# Nanobody design against the helix and strand surface of IbaG

A tyrosine on a helix of IbaG, an acid stress protein from Escherichia coli, lay where the starting nanobody's CDR2 and CDR3 loops met the target. Every structure and every effect on binding described here was computed, and none was measured.

Target sequence: MENNEIQSVLMNALSLQEVHVSGDGSHFQVIAVGELFDGMSRVKKQQTVYGPLMEYIADNRIHAVSIKAYTPAEWARDRKLNGF

Starting nanobody: EVQLVESGGGLVQPGGSLRLSCAASGFTFDDSFMYWVRQAPGKGLEWVATIFVDPDVIYYVDSVKGRFTISRDNAKKSLYLQMNSLRAEDTAVYYCARNKMTLTDDESTISFDGYRGQGTLVTVSS

In silico complex, binder last:
């Protein structure tokens, strides 16, 4: 599966401001930035992002994925720590 | 060692109901998100529904929304799928599956680990 396909799935399924995907075609890292995360627990933010990806996880098109989920305010603070 | 045992399949007429169960052992059930996949005759594997560690976080494939209900009982280490308003296209072998999620301060990770049971056959036929 390609990085831009994961980005498109998430942007189509969730109201996100930014999605950054890196990976090698089977192992991926995702950074999701969205106002929808405001007020969510840390665990709920993560599970919200995994939801749209479950189709691909279940059939092994995604072998491994890590998720970081931020509100835009959190991202403005932390983006340099993530190399942006 | 991980074991997942599905049960509750059978033959049912369109519009009917079945309740599938999955008994789990060999892992920490409470820390795993659990899901159902199915394989129709001659078809590939299709994801059906997921219930996460937070059991209020539940996702379904569009074709089963409003008809199927996934649930879990952590004390019994069991996963369930209530299937109502069944249709011929729901005919498949249904498999119970799991993954773990590793969470640190701001990052979570899951890896496909391939664990699923032997399956239980559901046949919807008039």
């Amino acid at each position: 599966m390609e990085n831009n396909e994961i980005q498109s799935v998430l942007m189509n399924a969730l109201s996100l401001q930014e999605v950054h995907v890196s990976g090698d075609g089977s192992h991926f890292q995702v950074i999701a930035v969205g106002e929808l995360f405001d007020g969510m627990s840390r665990v709920k933010k993560q599970q919200t992002v995994y939801g749209p990806l479950m189709e691909y996880i279940a059939d092994n098109r995604i072998h491994a994925v890590s998720i970081k989920a931020y509100t835009p305010a959190e991202w403005a603070r932390d983006r340099k720590l993530n190399g942006f | 060692e991980v074991q997942l045992v599905e049960s509750g399949g059978g033959l049912v007429q369109p519009g009917g109901s079945l309740r599938l169960s999955c008994a789990a052992s060999g892992f920490t059930f409470d820390d795993s998100f659990m899901y159902w996949v199915r394989q129709a005759p001659g078809k590939g594997l299709e994801w059906v529904a997921t219930i996460f560690v937070d059991p209020d976080v539940i996702y379904y494939v569009d074709s089963v929304k409003g008809r199927f209900t996934i649930s879990r009982d952590n004390a019994k280490k069991s996963l369930y799928l209530q299937m109502n308003s069944l249709r011929a296209e729901d005919t498949a072998v249904y498999y119970c599956a799991r993954n773990k999620m590793t969470l640190t301060d701001d990052e979570s990770t899951i890896s496909f680990d391939g664990y699923r049971g032997q399956g239980t056959l559901v046949t919807v036929s008039s």

Numbering is sequential along each chain and follows no antibody scheme. The tyrosine was target Tyr50. The binder's CDR1, CDR2 and framework covered the helical face around it, while CDR3 paired backbone to backbone with target His63, Val65 and Ile67. Each step made substitutions in the template, the best binder up to that point.

## CDR3 between the helices and the strand

In step 1, Asn99Ile/Thr104Gly was predicted to be neutral and was not kept. Binder Gly104 made a backbone hydrogen bond to target Arg42, which the threonine had only grazed, while position 99 stayed at the fringe of target Ile57. Losses elsewhere, including the bond from binder Asp106 to target Tyr70, may have offset the gain.

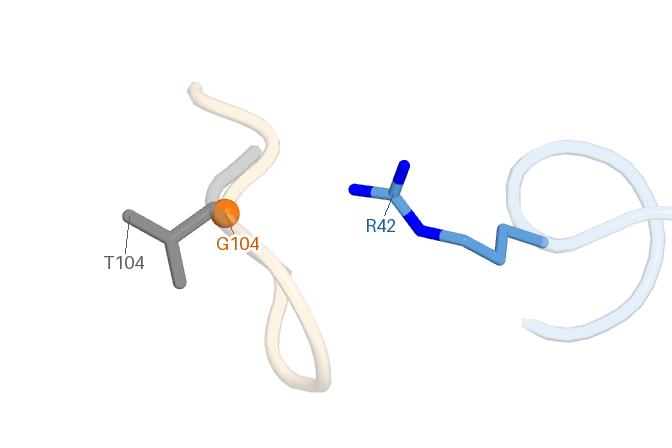
Thr104Gly beside target Arg42, with the old side chain in gray, the new residue in orange and the target in blue. Here and below, any dashes link polar atoms that lie close in one sampled model; only those that persist from model to model count as bonds in the text.

Step 2, Val57Met/Met101Phe/Asp106Gly/Phe112Asn, was expected to make little difference, and the template stayed. Binder Met57 extended to target Thr48, Phe101 reached target Gln46, and Asn112 replaced aromatic packing with hydrogen bonds to target Asn60 and the Ile57 backbone. In exchange, the loop gave up bonds to target Tyr70 and Arg42.

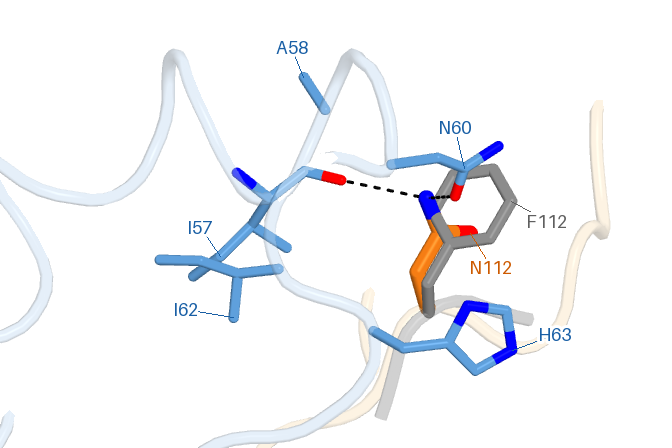
Phe112Asn among target Ile57, Ala58, Asn60, Ile62 and His63.

Ile110Ala, in step 3, was disfavored by the calculation and set aside. The isoleucine had lain against target Tyr50, Ile57 and Val65. Alanine kept the backbone pairing but rested only against Tyr50, so the loss of nonpolar contact probably mattered in this template.

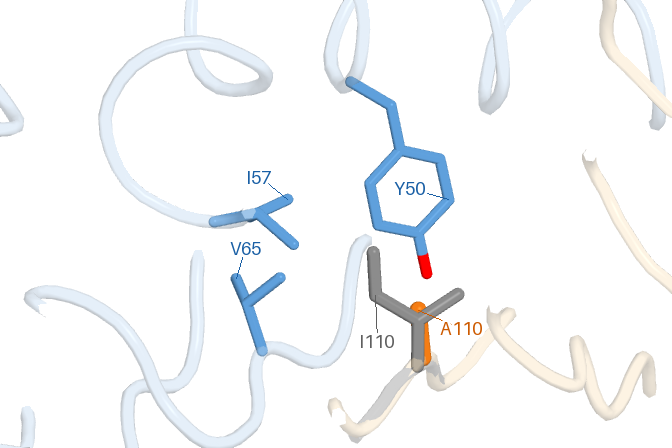
Ile110Ala with target Tyr50, Ile57 and Val65.

Step 4 made Thr104Gly alone, and the result, expected to be a stronger binder, became the template. The backbone bond to target Arg42 appeared again, perhaps because glycine permits conformations that are difficult for threonine. The comparison with step 1 suggested that Asn99Ile had cancelled the benefit there, since the bond to target Tyr70 was lost both times.

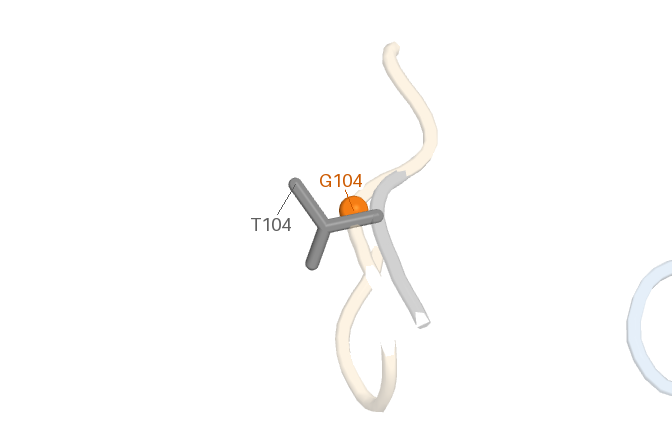
Thr104Gly, with no target residue near enough to be drawn.

In step 5, Asn99Ile/Ile110Ala/Ser111Arg/Phe112Asn was predicted to be slightly beneficial and was carried forward. Binder Ile99 now leaned on target Ile57, and Arg111 bonded to target His63 and lay over Ala64, both of which the serine had scarcely reached. Binder Asn112 traded ring packing for a bond to the target Ile57 backbone, while Ala110 stayed against target Tyr50. No single substitution could be credited.

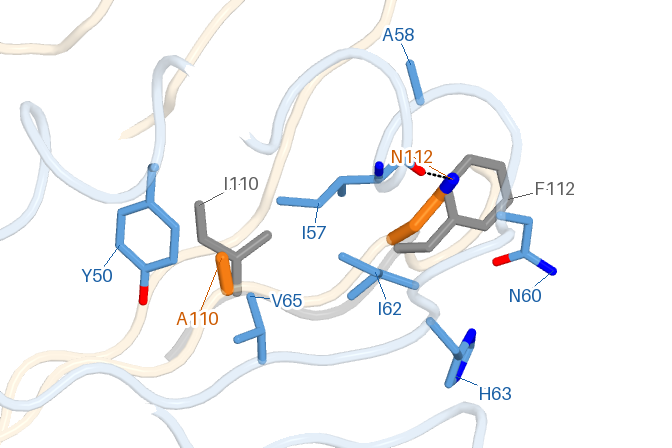
Phe112Asn and Ile110Ala near target Tyr50, Ile57, Asn60, His63 and Val65.

The calculation was indifferent to Ala110Leu in step 6, so alanine remained. Leucine made the same contacts with target Tyr50 and Val65, and its extra bulk found no new partner.

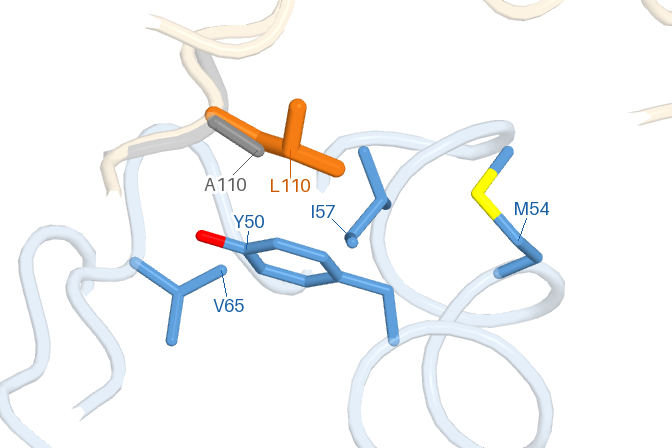
Ala110Leu with target Tyr50, Met54, Ile57 and Val65.

## The helical face and the strand edge

Step 7, Phe52His/Ile99Leu/Asp106Leu/Thr109Leu, was predicted to be strongly deleterious and was discarded. Binder Phe52 had covered target Gln47, Tyr50, Gly51 and Met54, whereas the more polar histidine engaged only Gln47, albeit with a hydrogen bond. Binder Leu99 loosened the contact with target Ile57, Leu109 lacked the hydroxyl to bond to target Ser66, and Leu106 found no firm partner. Thinner coverage of the helical face was a plausible cause, though the effects could not be separated.

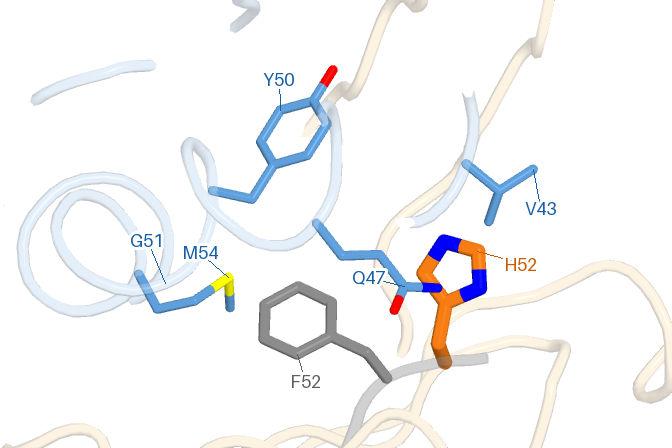
Phe52His facing target Val43, Gln47, Tyr50, Gly51 and Met54.

Phe52Leu/Glu107Gln/Asn112Arg/Asp113Asn, in step 8, was expected to give a weaker binder and left the template unchanged. Position 52 lost target Tyr50 and Gly51, position 107 lost target Ser66, and binder Tyr35 and Trp47 came away from target Met54. Binder Arg112 spread across target Ile57, Asn60 and His63, apparently without compensating. Position 113 had no lasting contact before or after.

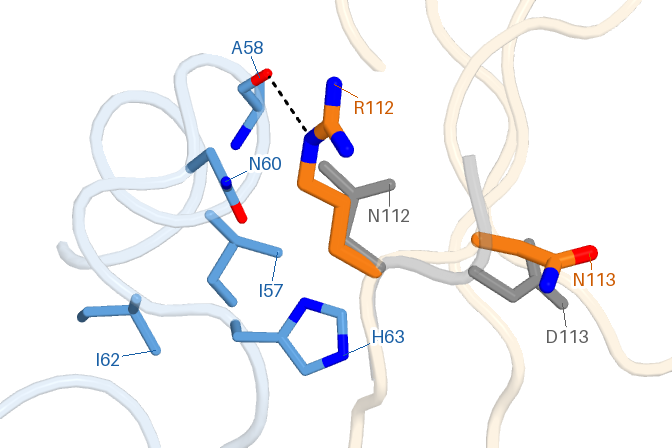
Asn112Arg and Asp113Asn with target Ile57, Ala58, Asn60 and His63.

In step 9, Ala110Val was favored by the calculation and entered the template. Valine kept the contact with target Tyr50 and the pairing with Val65 but added nothing, so the contacts did not explain the result. Beta-branched residues suit extended backbones, which might be why valine and isoleucine had outdone alanine in their templates while leucine had not, though such a preference can depend on the surroundings.

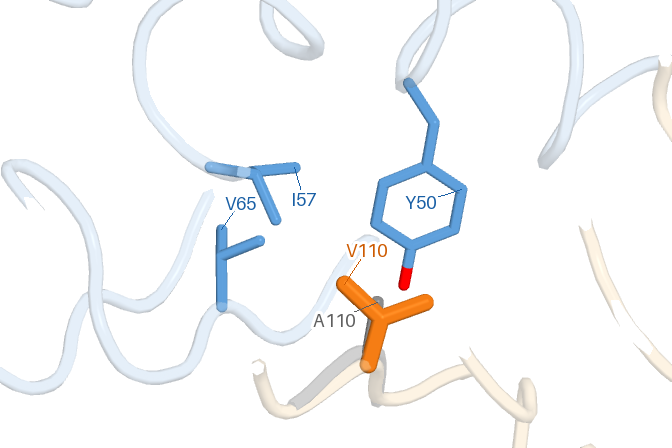
Ala110Val beside target Tyr50, Ile57 and Val65.

Step 10, Asp106Gly/Val110Ala, was expected to hurt and was not adopted. Binder Gly106 gained a backbone bond to target Gln46, but binder Met101 left target Tyr50 and binder Ser108 no longer rested against Gln46. Undoing step 9 could have accounted for the result, so the glycine was not clearly at fault.

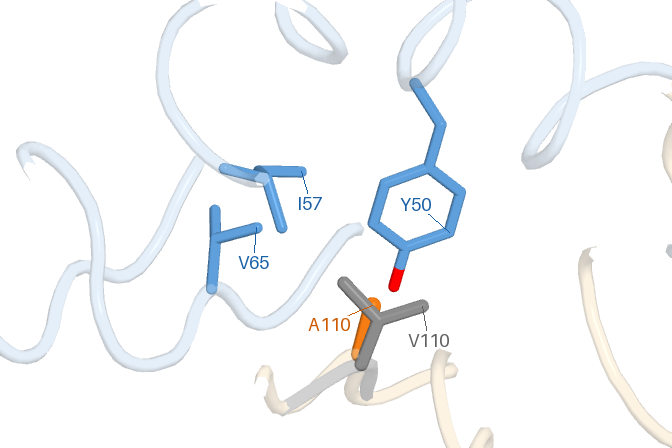
Val110Ala with target Tyr50, Ile57 and Val65.

The calculation slightly disfavored Asp30Ser/Val53Leu/Asp106Gly/Asn112Arg in step 11, and the template held. Binder position 30 had no stable contact, Leu53 kept the backbone bond to target Gln47, and Gly106 only brushed the surface. Binder Arg112 added a bond to the target Ala58 backbone and lay along Ile57 and Asn60. These contacts offered no clear reason for the decline.

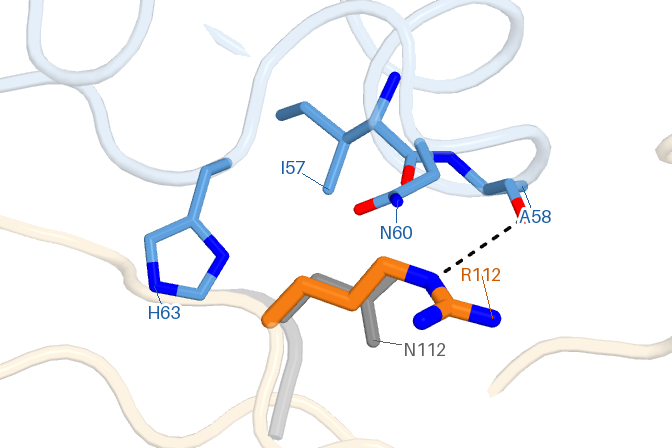
Asn112Arg among target Ile57, Ala58, Asn60 and His63.

## Around target Gln47 and Tyr50

In step 12, Phe52Leu/Val53Leu/Val57Met/Asp106Gly was predicted to be beneficial and became the template. Binder Leu52 touched only target Gln47, but Leu53 added contact with that residue, and Met57 stretched across target Lys44, Gln47 and Thr48, where valine had hardly reached. Binder Asp54 formed a salt bridge with target Lys44, binder Phe33 met target Met54, and Gly106 stayed peripheral. The longer CDR2 side chains may have compensated for the lost ring by covering the carbon stems of polar target residues.

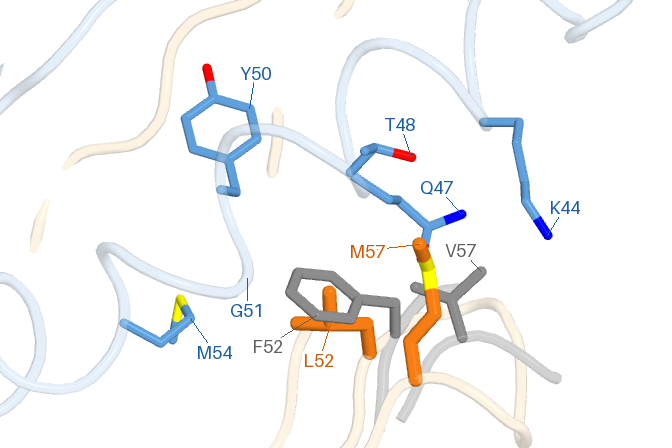
Phe52Leu and Val57Met along target Lys44, Gln47, Thr48, Tyr50, Gly51 and Met54.

Val110Ala alone, in step 13, was predicted to be neutral, so valine stayed. Alanine lost contact with target Ile57 and gained a backbone bond to Tyr50. The salt bridge to target Lys44 gave way to one between binder Asp105 and target Arg42. Valine's earlier advantage thus appeared to depend on the template.

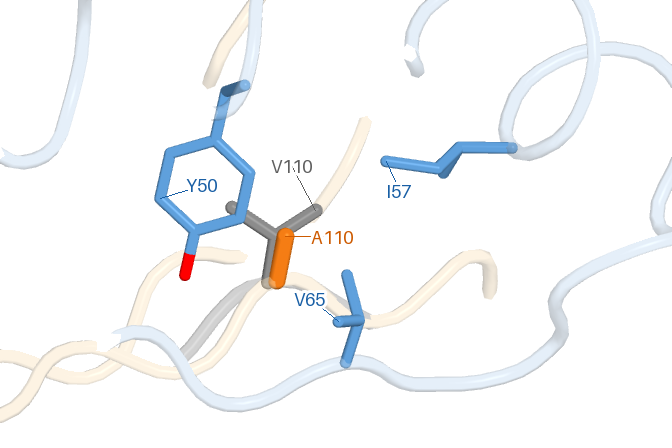
Val110Ala next to target Tyr50, Ile57 and Val65.

Step 14, Met101Phe/Val110Ala, was expected to help slightly and was kept. Binder Phe101 covered target Gln46 as well as Tyr50, whereas methionine had met only the tyrosine, and Ala110 behaved as in step 13. Because alanine alone had been neutral, the small gain probably came from the broader face of the aromatic ring.

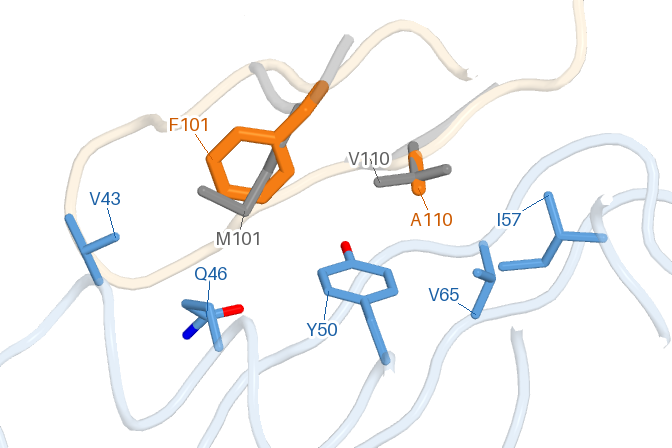
Val110Ala and Met101Phe with target Val43, Gln46, Tyr50, Ile57 and Val65.

## The whole interface

The design from step 14 was the best overall. It was expected to be a far stronger binder than the start, and its interface was modelled with confidence. It carried Phe52Leu/Val53Leu/Val57Met/Asn99Ile/Met101Phe/Thr104Gly/Asp106Gly/Ile110Ala/Ser111Arg/Phe112Asn.

Final nanobody: EVQLVESGGGLVQPGGSLRLSCAASGFTFDDSFMYWVRQAPGKGLEWVATILLDPDMIYYVDSVKGRFTISRDNAKKSLYLQMNSLRAEDTAVYYCARIKFTLGDGESTARNDGYRGQGTLVTVSS

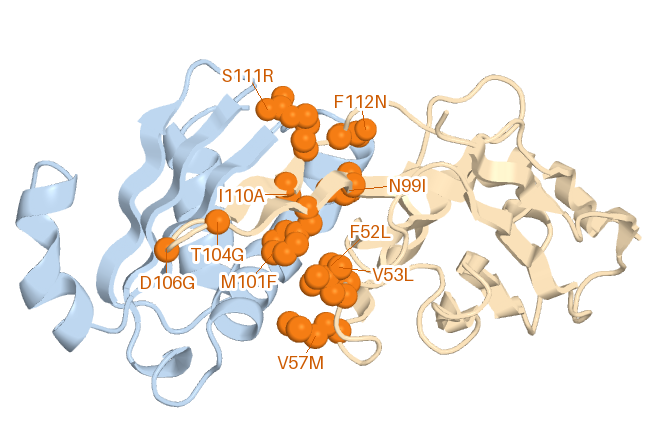
The final complex, with the target in pale blue, the binder in pale orange and the side chains that differ from the start as orange spheres.

The predictions favored a CDR3 whose backbone at positions 108, 110 and 112 paired with target Ile67, Val65 and His63. Target Tyr50 was best surrounded by the hydrogen bonds of binder Ser108, aromatic rings at 33 and 101, and an aliphatic residue at 110, where valine matched or beat alanine in direct comparisons. Glycine at binder 104, near target Arg42, was favored on its own.

Other preferences were supported only in groups: leucines at binder 52 and 53 with methionine at 57 over target Gln47, isoleucine at 99 against target Ile57, and hydrogen-bonding side chains at 111 and 112 near target His63. The calculation disfavored combinations that removed binder Phe52 without enlarging its CDR2 neighbors, as well as those with arginine at 112. Those are the combinations to avoid, although neither feature was tested alone.